# Sequence changes in a nanobody against a DUF2218 domain-containing protein

The target was a DUF2218 domain-containing protein from Pseudomonadota.

Target sequence: MLSANLSLRADKSQAYFDSLCKHFARKVEVERVGNQASVAFLQGSCSMSVEDDLLMFVVHAGDSASLETVKTIITTHVVRFSAFDDGDMNWCAADSVVVGAQS

Starting nanobody, numbered sequentially along the chain: QVQLVESGGGLVQAGGSLRLSCAASGSISNILAMGWYRQAPGKQRELVAAIYSSGRTEYADSVKGRFTISRDNAKNTVYLQMNSLKPGDTAVYYCNLQLMGEFSATSYWGQGTQVTVSS

Computed backbone of the complex, before any changes:
């Protein structure tokens, strides 16, 4: 299982989170509890959360192509439904699973 | 619709080289990735190399340093230069095109081209 994360900060992060949840729920499975949500895609999944002005995403997929797909879906929708642009989309690969397994 | 035309396969002796080509045509928009997969008899299809719309490349560990993927965006064509071929590289090589939709990606596959590496 591969993962990547994205953290964004804006005064309107709560509104962006709300809009993204509503939008995804029209077409894909969304499980929302308060300011946390899970979104299921054909190629993988995304955990979304908002805390104050911090909007966070963690994506998961079984292979690199699927991970790129889910990252691209999230990036495209965030840019569409917020004031963020492509330059703000700085995904970090999560090596914690590999690093944890090595300990 | 979408058509993938593969070329460049064949029989080659170990240590030799081949260059595969795959041209994509038809209703193509929002390319996420192009790449090559291979399948030997009795085995699962595996990634060999991919090049993403960002320019990022990915290689299977078994081919790193020997194979190079590249693309010509004007022609929607992807190439695989295969050097230092080994008998273990023998497989049917499939071209793959991944197009982005709104909530998923769709894969298109070529017909496959046989690569046989003799000792």
């Amino acid at each position: 299982m591969l993962s990547a994360n994205l953290s964004l900060r804006a005064d309107k992060s709560q509104a962006y989170f709300d809009s993204l949840c509503k939008h995804f729920a029209r077409k894909v499975e969304v499980e929302r509890v308060g300011n946390q949500a899970s979104v299921a895609f054909l190629q993988g999944s995304c955990s979304m959360s908002v805390e104050d002005d911090l909007l966070m995403f963690v994506v998961h997929a079984g292979d690199s192509a699927s991970l790129e797909t889910v990252k691209t879906i999230i990036t495209t929708h965030v840019v569409r439904f917020s004031a963020f642009d492509d330059g703000d989309m700085n995904w970090c690969a999560a090596d914690s699973v590999v690093v944890g397994a090595q300990s | 619709q979408v058509q993938l035309v593969e070329s460049g396969g064949g029989l080659v002796q170990a240590g030799g080289s081949l260059r595969l080509s795959c041209a994509a045509s038809g209703s193509i928009s929002n390319i996420l990735a192009m790449g090559w997969y291979r399948q030997a008899p009795g085995k699962q299809r595996e990634l060999v190399a991919a090049i993403y719309s960002s320019g990022r490349t990915e290689y299977a560990d078994s081919v790193k340093g020997r194979f190079t993927i590249s693309r010509d965006n004007a022609k929607n064509t992807v190439y695989l230069q295969m050097n230092s071929l080994k008998p273990g590289d023998t497989a049917v090589y499939y071209c793959n095109l991944q197009l982005m939709g709104e909530f998923s990606a769709t894969s298109y596959w070529g017909q496959g081209t046989q690569v046989t590496v003799s000792s």

All structures were predicted, and the effect of each change was inferred from those predictions rather than measured.

## L to R at position 99 and F to Y at position 103

After two changes in CDR3, L to R at position 99 and F to Y at position 103, binding of the target was predicted to improve. Position 99 made no consistent contact with either side chain. F103 had rested against the target's H23, F24, K27, V28, F41 and H77. Y103 kept all of these but F41 and added a hydrogen bond to H23, as suits a ring with a polar tip. That bond may have helped, but neither change was tested alone. This mutant became the template.

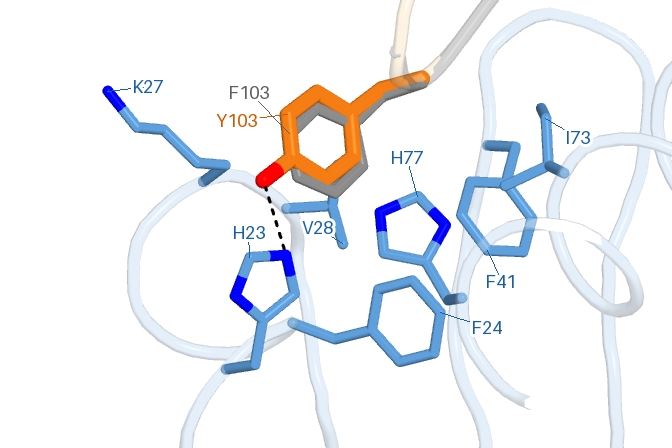
F to Y at position 103 near target H23, F24, K27, V28, F41 and H77, with the old side chain gray, the new one orange and target residues blue. Only one of the repeated predictions is pictured each time, with dashes for its possible hydrogen bonds; the text counts only contacts that most of the models share.

## E to D at position 58

Carrying E to D at position 58, the modelled complex appeared less stable than the template. E58, in CDR2, had formed a hydrogen bond with the target's S64, whereas D58 only grazed it. Aspartate has the same charge but is one carbon shorter, so reach probably mattered. The template was retained.

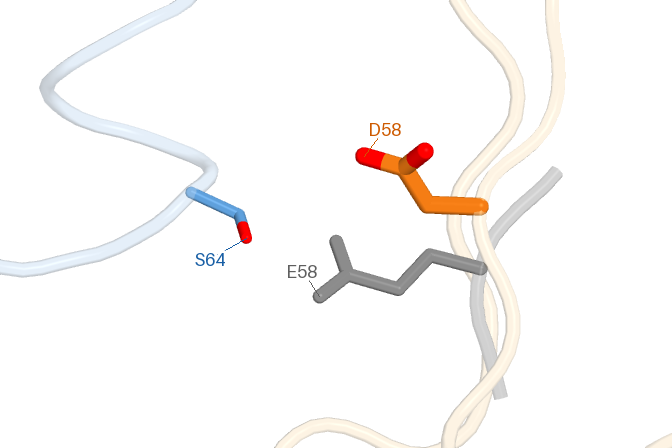
E to D at position 58, beside target S64.

## R to N at position 56 and A to V at position 105

Once R to N at position 56 and A to V at position 105 were introduced, predicted affinity was much lower, and the mutant could not be placed reliably on the target. In the template, R56 of CDR2 formed a salt bridge with target E68, which neutral asparagine cannot do. A105 of CDR3 lay against target T69 and made a backbone hydrogen bond to Q43, an arrangement that branched valine may have crowded. Both changes were dropped.

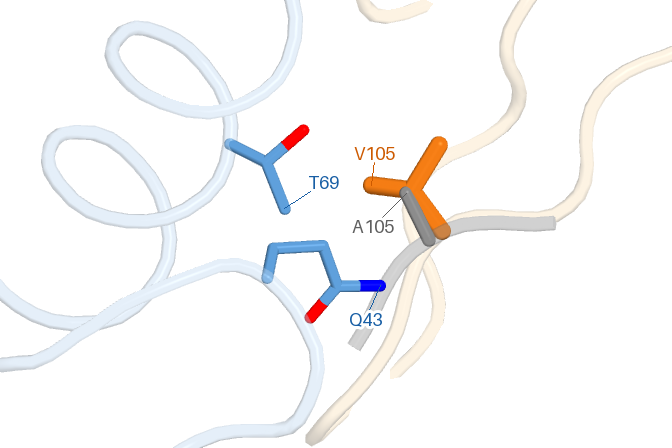
A to V at position 105, with target Q43 and T69.

## Y to Q at position 52 and E to R at position 58

In this binder, Y to Q at position 52 with E to R at position 58 sharply reduced predicted binding and left no dependable model of the complex. These CDR2 changes removed the ring that had leaned on target E68 and reversed the charge of the side chain bonded to target S64. Either could have been responsible, and neither was kept.

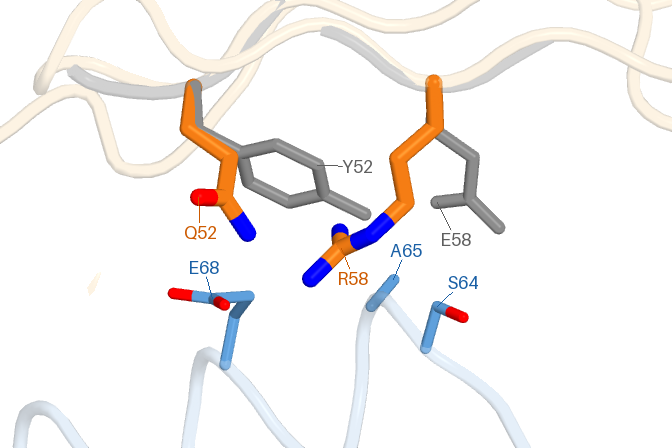
Y to Q at position 52 and E to R at position 58, overlaid on the template's pose near target S64, A65 and E68.

## L to Y at position 32 and S to M at position 104

For L to Y at position 32 with S to M at position 104, the prediction was a large loss of binding, with the binder's placement uncertain. L32 in CDR1 had fitted against the target's helical residues E68, T69 and T72, while S104 in CDR3 had brushed L42, Q43, T69 and I73. Both replacements were larger and may have exceeded the available room. The template stood.

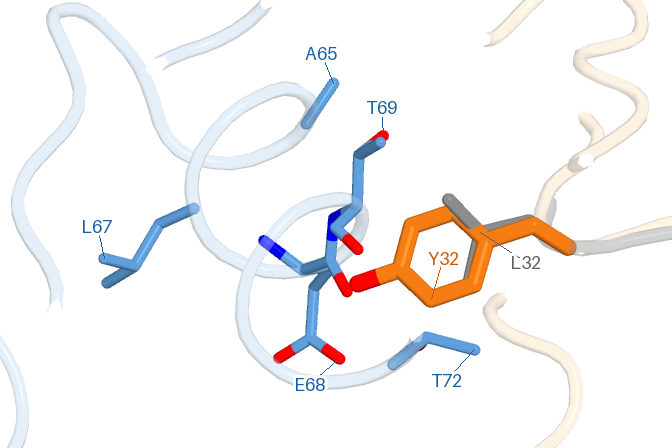
L to Y at position 32, overlaid on the template's pose beside target A65, E68, T69 and T72.

## R to K at position 56 and S to T at position 104

With R to K at position 56 and S to T at position 104 in place, the target was predicted to be engaged less well than by the template. K56 preserved the salt bridge to target E68 but sat close to the target's likewise positive K71. T104 gained a hydrogen bond to target Q43. Charge repulsion or threonine's extra methyl group might have outweighed that bond, but the contacts did not settle the cause. The mutant was set aside.

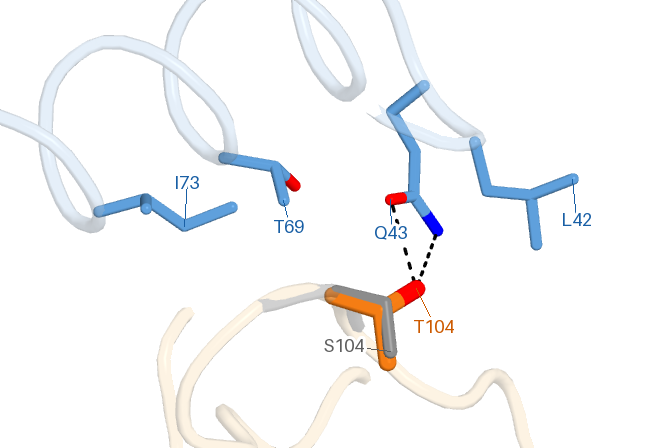
S to T at position 104, among target L42, Q43, T69 and I73.

## L to Y at position 32 and E to D at position 58

Following L to Y at position 32 and E to D at position 58, predicted binding deteriorated greatly, and no trustworthy pose emerged. D58 alone had caused a smaller loss. The further decline suggested that tyrosine fitted poorly where leucine had met target E68, T69 and T72, at least in this combination. Neither change was adopted.

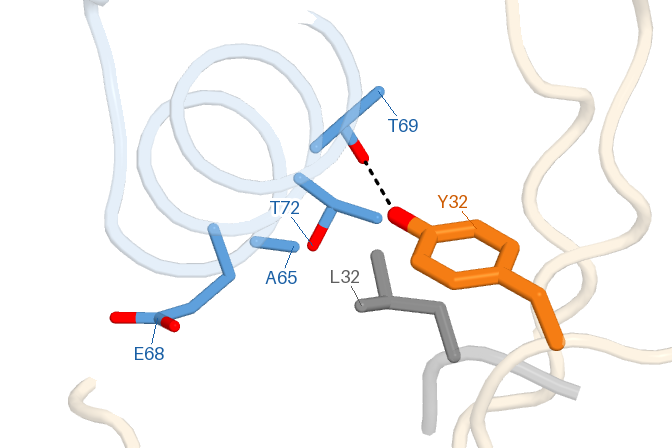
L to Y at position 32, with target A65, E68, T69 and T72.

## R to I at position 56 and Y to F at position 103

With R to I at position 56 and Y to F at position 103, the computed complex appeared less stable than the template. Nonpolar I56 gave up the salt bridge to target E68 and found no lasting contact in its place. F103 still lay against target H23, F24, K27, V28 and H77 but lacked the hydroxyl that bonded to H23. Two polar interactions thus disappeared together, and the template was kept.

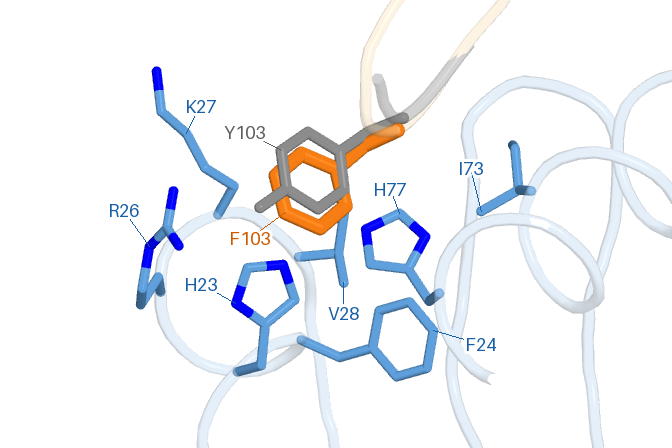
Y to F at position 103, near target H23, F24, K27, V28 and H77.

## E to A at position 58 and Q to I at position 98

When E to A at position 58 was combined with Q to I at position 98, expected affinity was far lower and the binding geometry was unresolved. Alanine has no side-chain group to bond with target S64. Q98, in CDR3, had only skimmed target A65 and T69, so its contacts said little about the effect of isoleucine. The pair was discarded.

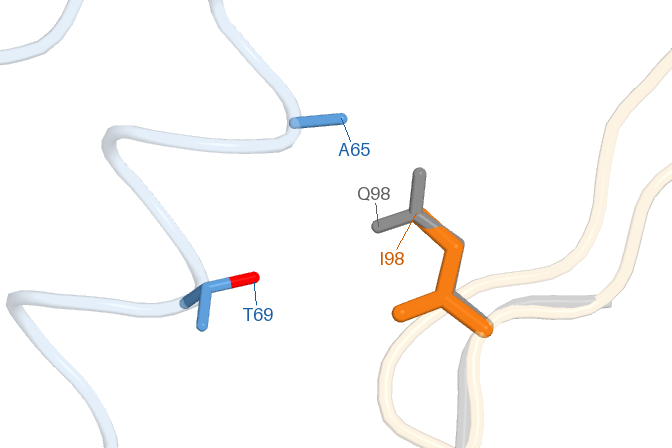
Q to I at position 98, overlaid on the template's pose near target A65 and T69.

## A to S at position 105

In this binder, A to S at position 105 boosted predicted binding. Serine preserved alanine's backbone hydrogen bond to target Q43 and its fit against T69, and added a hydrogen bond to T69. A hydroxyl supplied with little extra bulk probably suited this threonine. The gain came even though the binder's R56 now lay near the like-charged target K71. This mutant became the template.

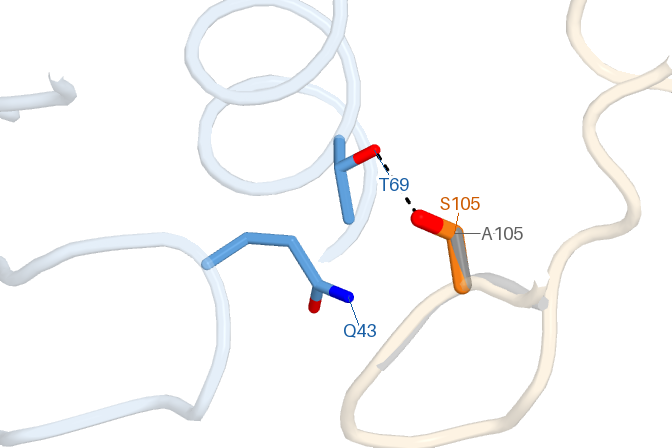
A to S at position 105, with target Q43 and T69.

## Y to N at position 103

For Y to N at position 103, the prediction was a steep fall in binding, with no credible placement on the target. Asparagine can form hydrogen bonds, but it is too small to cover the surface that tyrosine spanned across target H23, F24, K27, V28 and H77. This single change suggested that the ring's broad contact anchored CDR3. Y103 was retained.

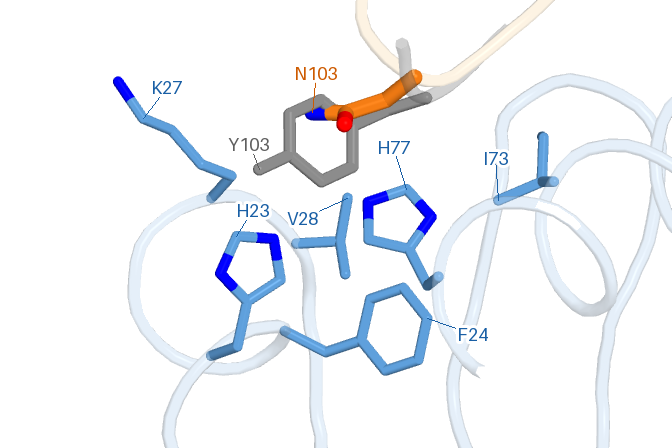
Y to N at position 103, overlaid on the template's pose among target H23, F24, K27, V28 and H77.

## R to K at position 56 and Y to E at position 103

With R to K at position 56 and Y to E at position 103 present, the modelled binder engaged the target far worse than the template did, and its position was poorly defined. Lysine conserved the charge needed for target E68. Glutamate might have paired with target K27, but it removed the ring and brought a charge toward nonpolar F24 and V28. Given the asparagine result, position 103 was the likelier cause. Both changes were rejected.

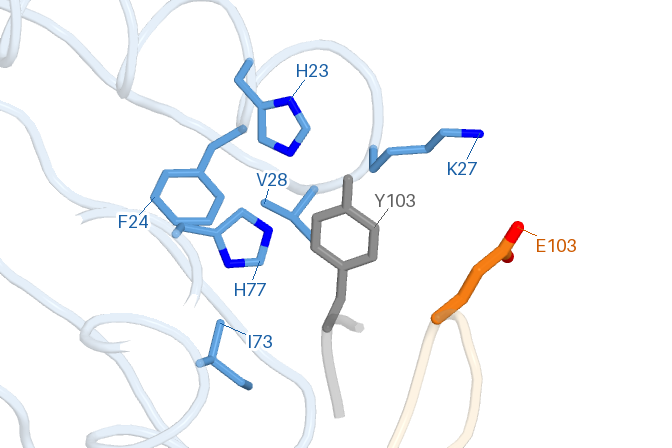
Y to E at position 103, overlaid on the template's pose near target H23, F24, K27, V28 and H77.

## Y to V at position 52 and S to T at position 105

After Y to V at position 52 and S to T at position 105, predicted binding deteriorated markedly, and the complex could not be modelled with confidence. Valine offered less surface than tyrosine to lay against target E68. Threonine kept a hydroxyl but, like the valine tried earlier at 105, added a branch beside target Q43 and T69. The two effects could not be separated, and the template stood.

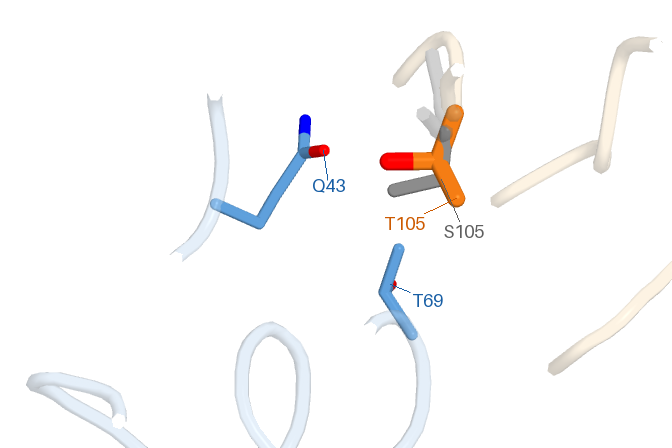
S to T at position 105, overlaid on the template's pose with target Q43 and T69.

## E to V at position 58 and Y to F at position 103

Bearing E to V at position 58 and Y to F at position 103, the predicted complex appeared less stable than the template. V58 lost the hydrogen bond to target S64 and made no regular contact. F103 touched target F41 but no longer bonded to or rested on H23. The binder's L32 also lost contact with target E68. These losses plausibly added up, and the mutant was not kept.

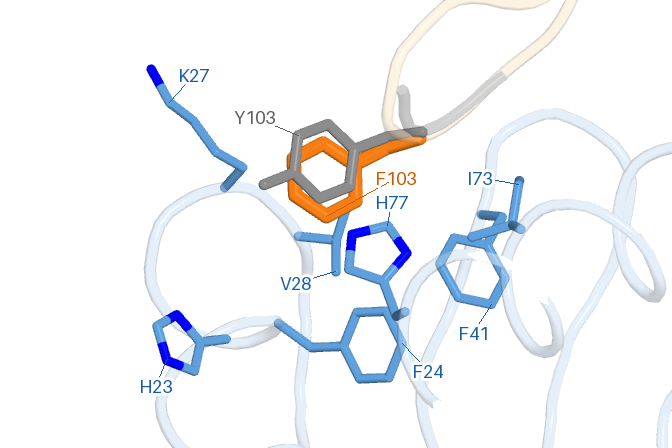
Y to F at position 103, among target H23, F24, K27, V28, F41 and H77.

## S to G at position 104

Once S to G at position 104 was in the sequence, computed affinity was much lower. Serine had lightly touched target L42, Q43, T69 and I73, and glycine still touched all but L42, so the contacts did not account for so large an effect. Glycine's flexibility may have loosened CDR3 between the binder's Y103 and S105. Serine was retained.

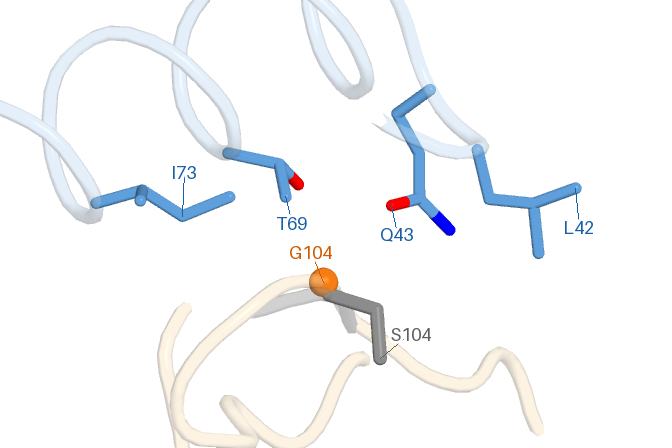
S to G at position 104, near target L42, Q43, T69 and I73.

## A to L at position 33 and R to K at position 56

In this binder, A to L at position 33 with R to K at position 56 strengthened predicted binding. A33 in CDR1 had made no sustained contact, whereas the longer L33 reached the small, nonpolar target A65. K56, like R56, formed a salt bridge with target E68 and lay near K71. The new hydrophobic contact was a plausible source of the gain, although neither change was isolated. Both were carried forward.

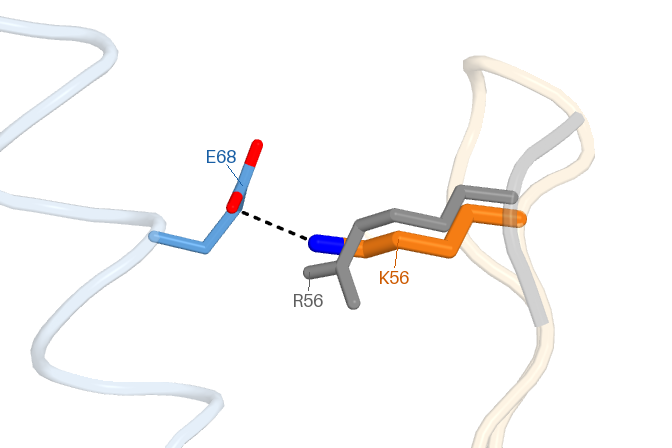
R to K at position 56, beside target E68.

## The resulting design and the target's preferences

The best design carried L33, K56, R99, Y103 and S105. It was predicted to bind far better than the starting nanobody, and its interface was modelled with confidence.

Best sequence: QVQLVESGGGLVQAGGSLRLSCAASGSISNILLMGWYRQAPGKQRELVAAIYSSGKTEYADSVKGRFTISRDNAKNTVYLQMNSLKPGDTAVYYCNLQRMGEYSSTSYWGQGTQVTVSS

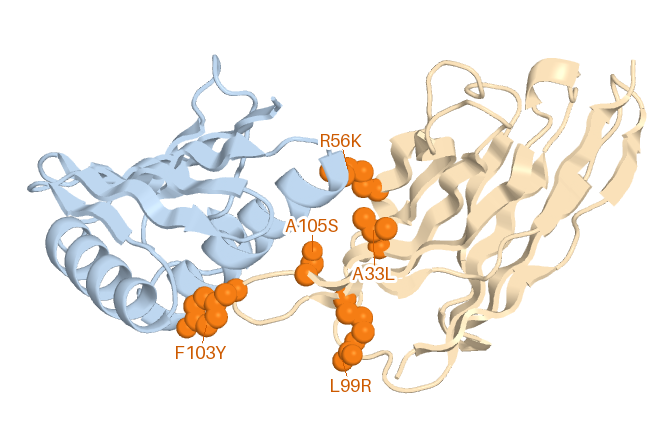
The whole complex, with the target pale blue, the binder pale orange and side chains that differ from the start shown as orange spheres.

In CDR3, the predictions favored an aromatic ring at binder position 103 against target H23, F24, K27, V28 and H77, with tyrosine adding a bond to H23. They favored serine at both 104 and 105, the latter hydrogen-bonded to target Q43 and T69. The binder's M100, against target T69 and T72, and E102, paired with target R80, also contributed contacts but were never varied.

Along the target helix containing S64 to T69, the favored binder had leucines at 32 and 33, Y52 and a positive residue at 56 facing target E68, and a glutamate at 58 long enough to reach target S64.

The clearest changes to avoid, each predicted to weaken binding on its own, were asparagine at 103, glycine at 104 and aspartate at 58. The predictions also disfavored tyrosine at 32, loss of the ring at 52, neutral residues at 56, larger residues at 104 and branched ones at 105, although these were tested only in pairs.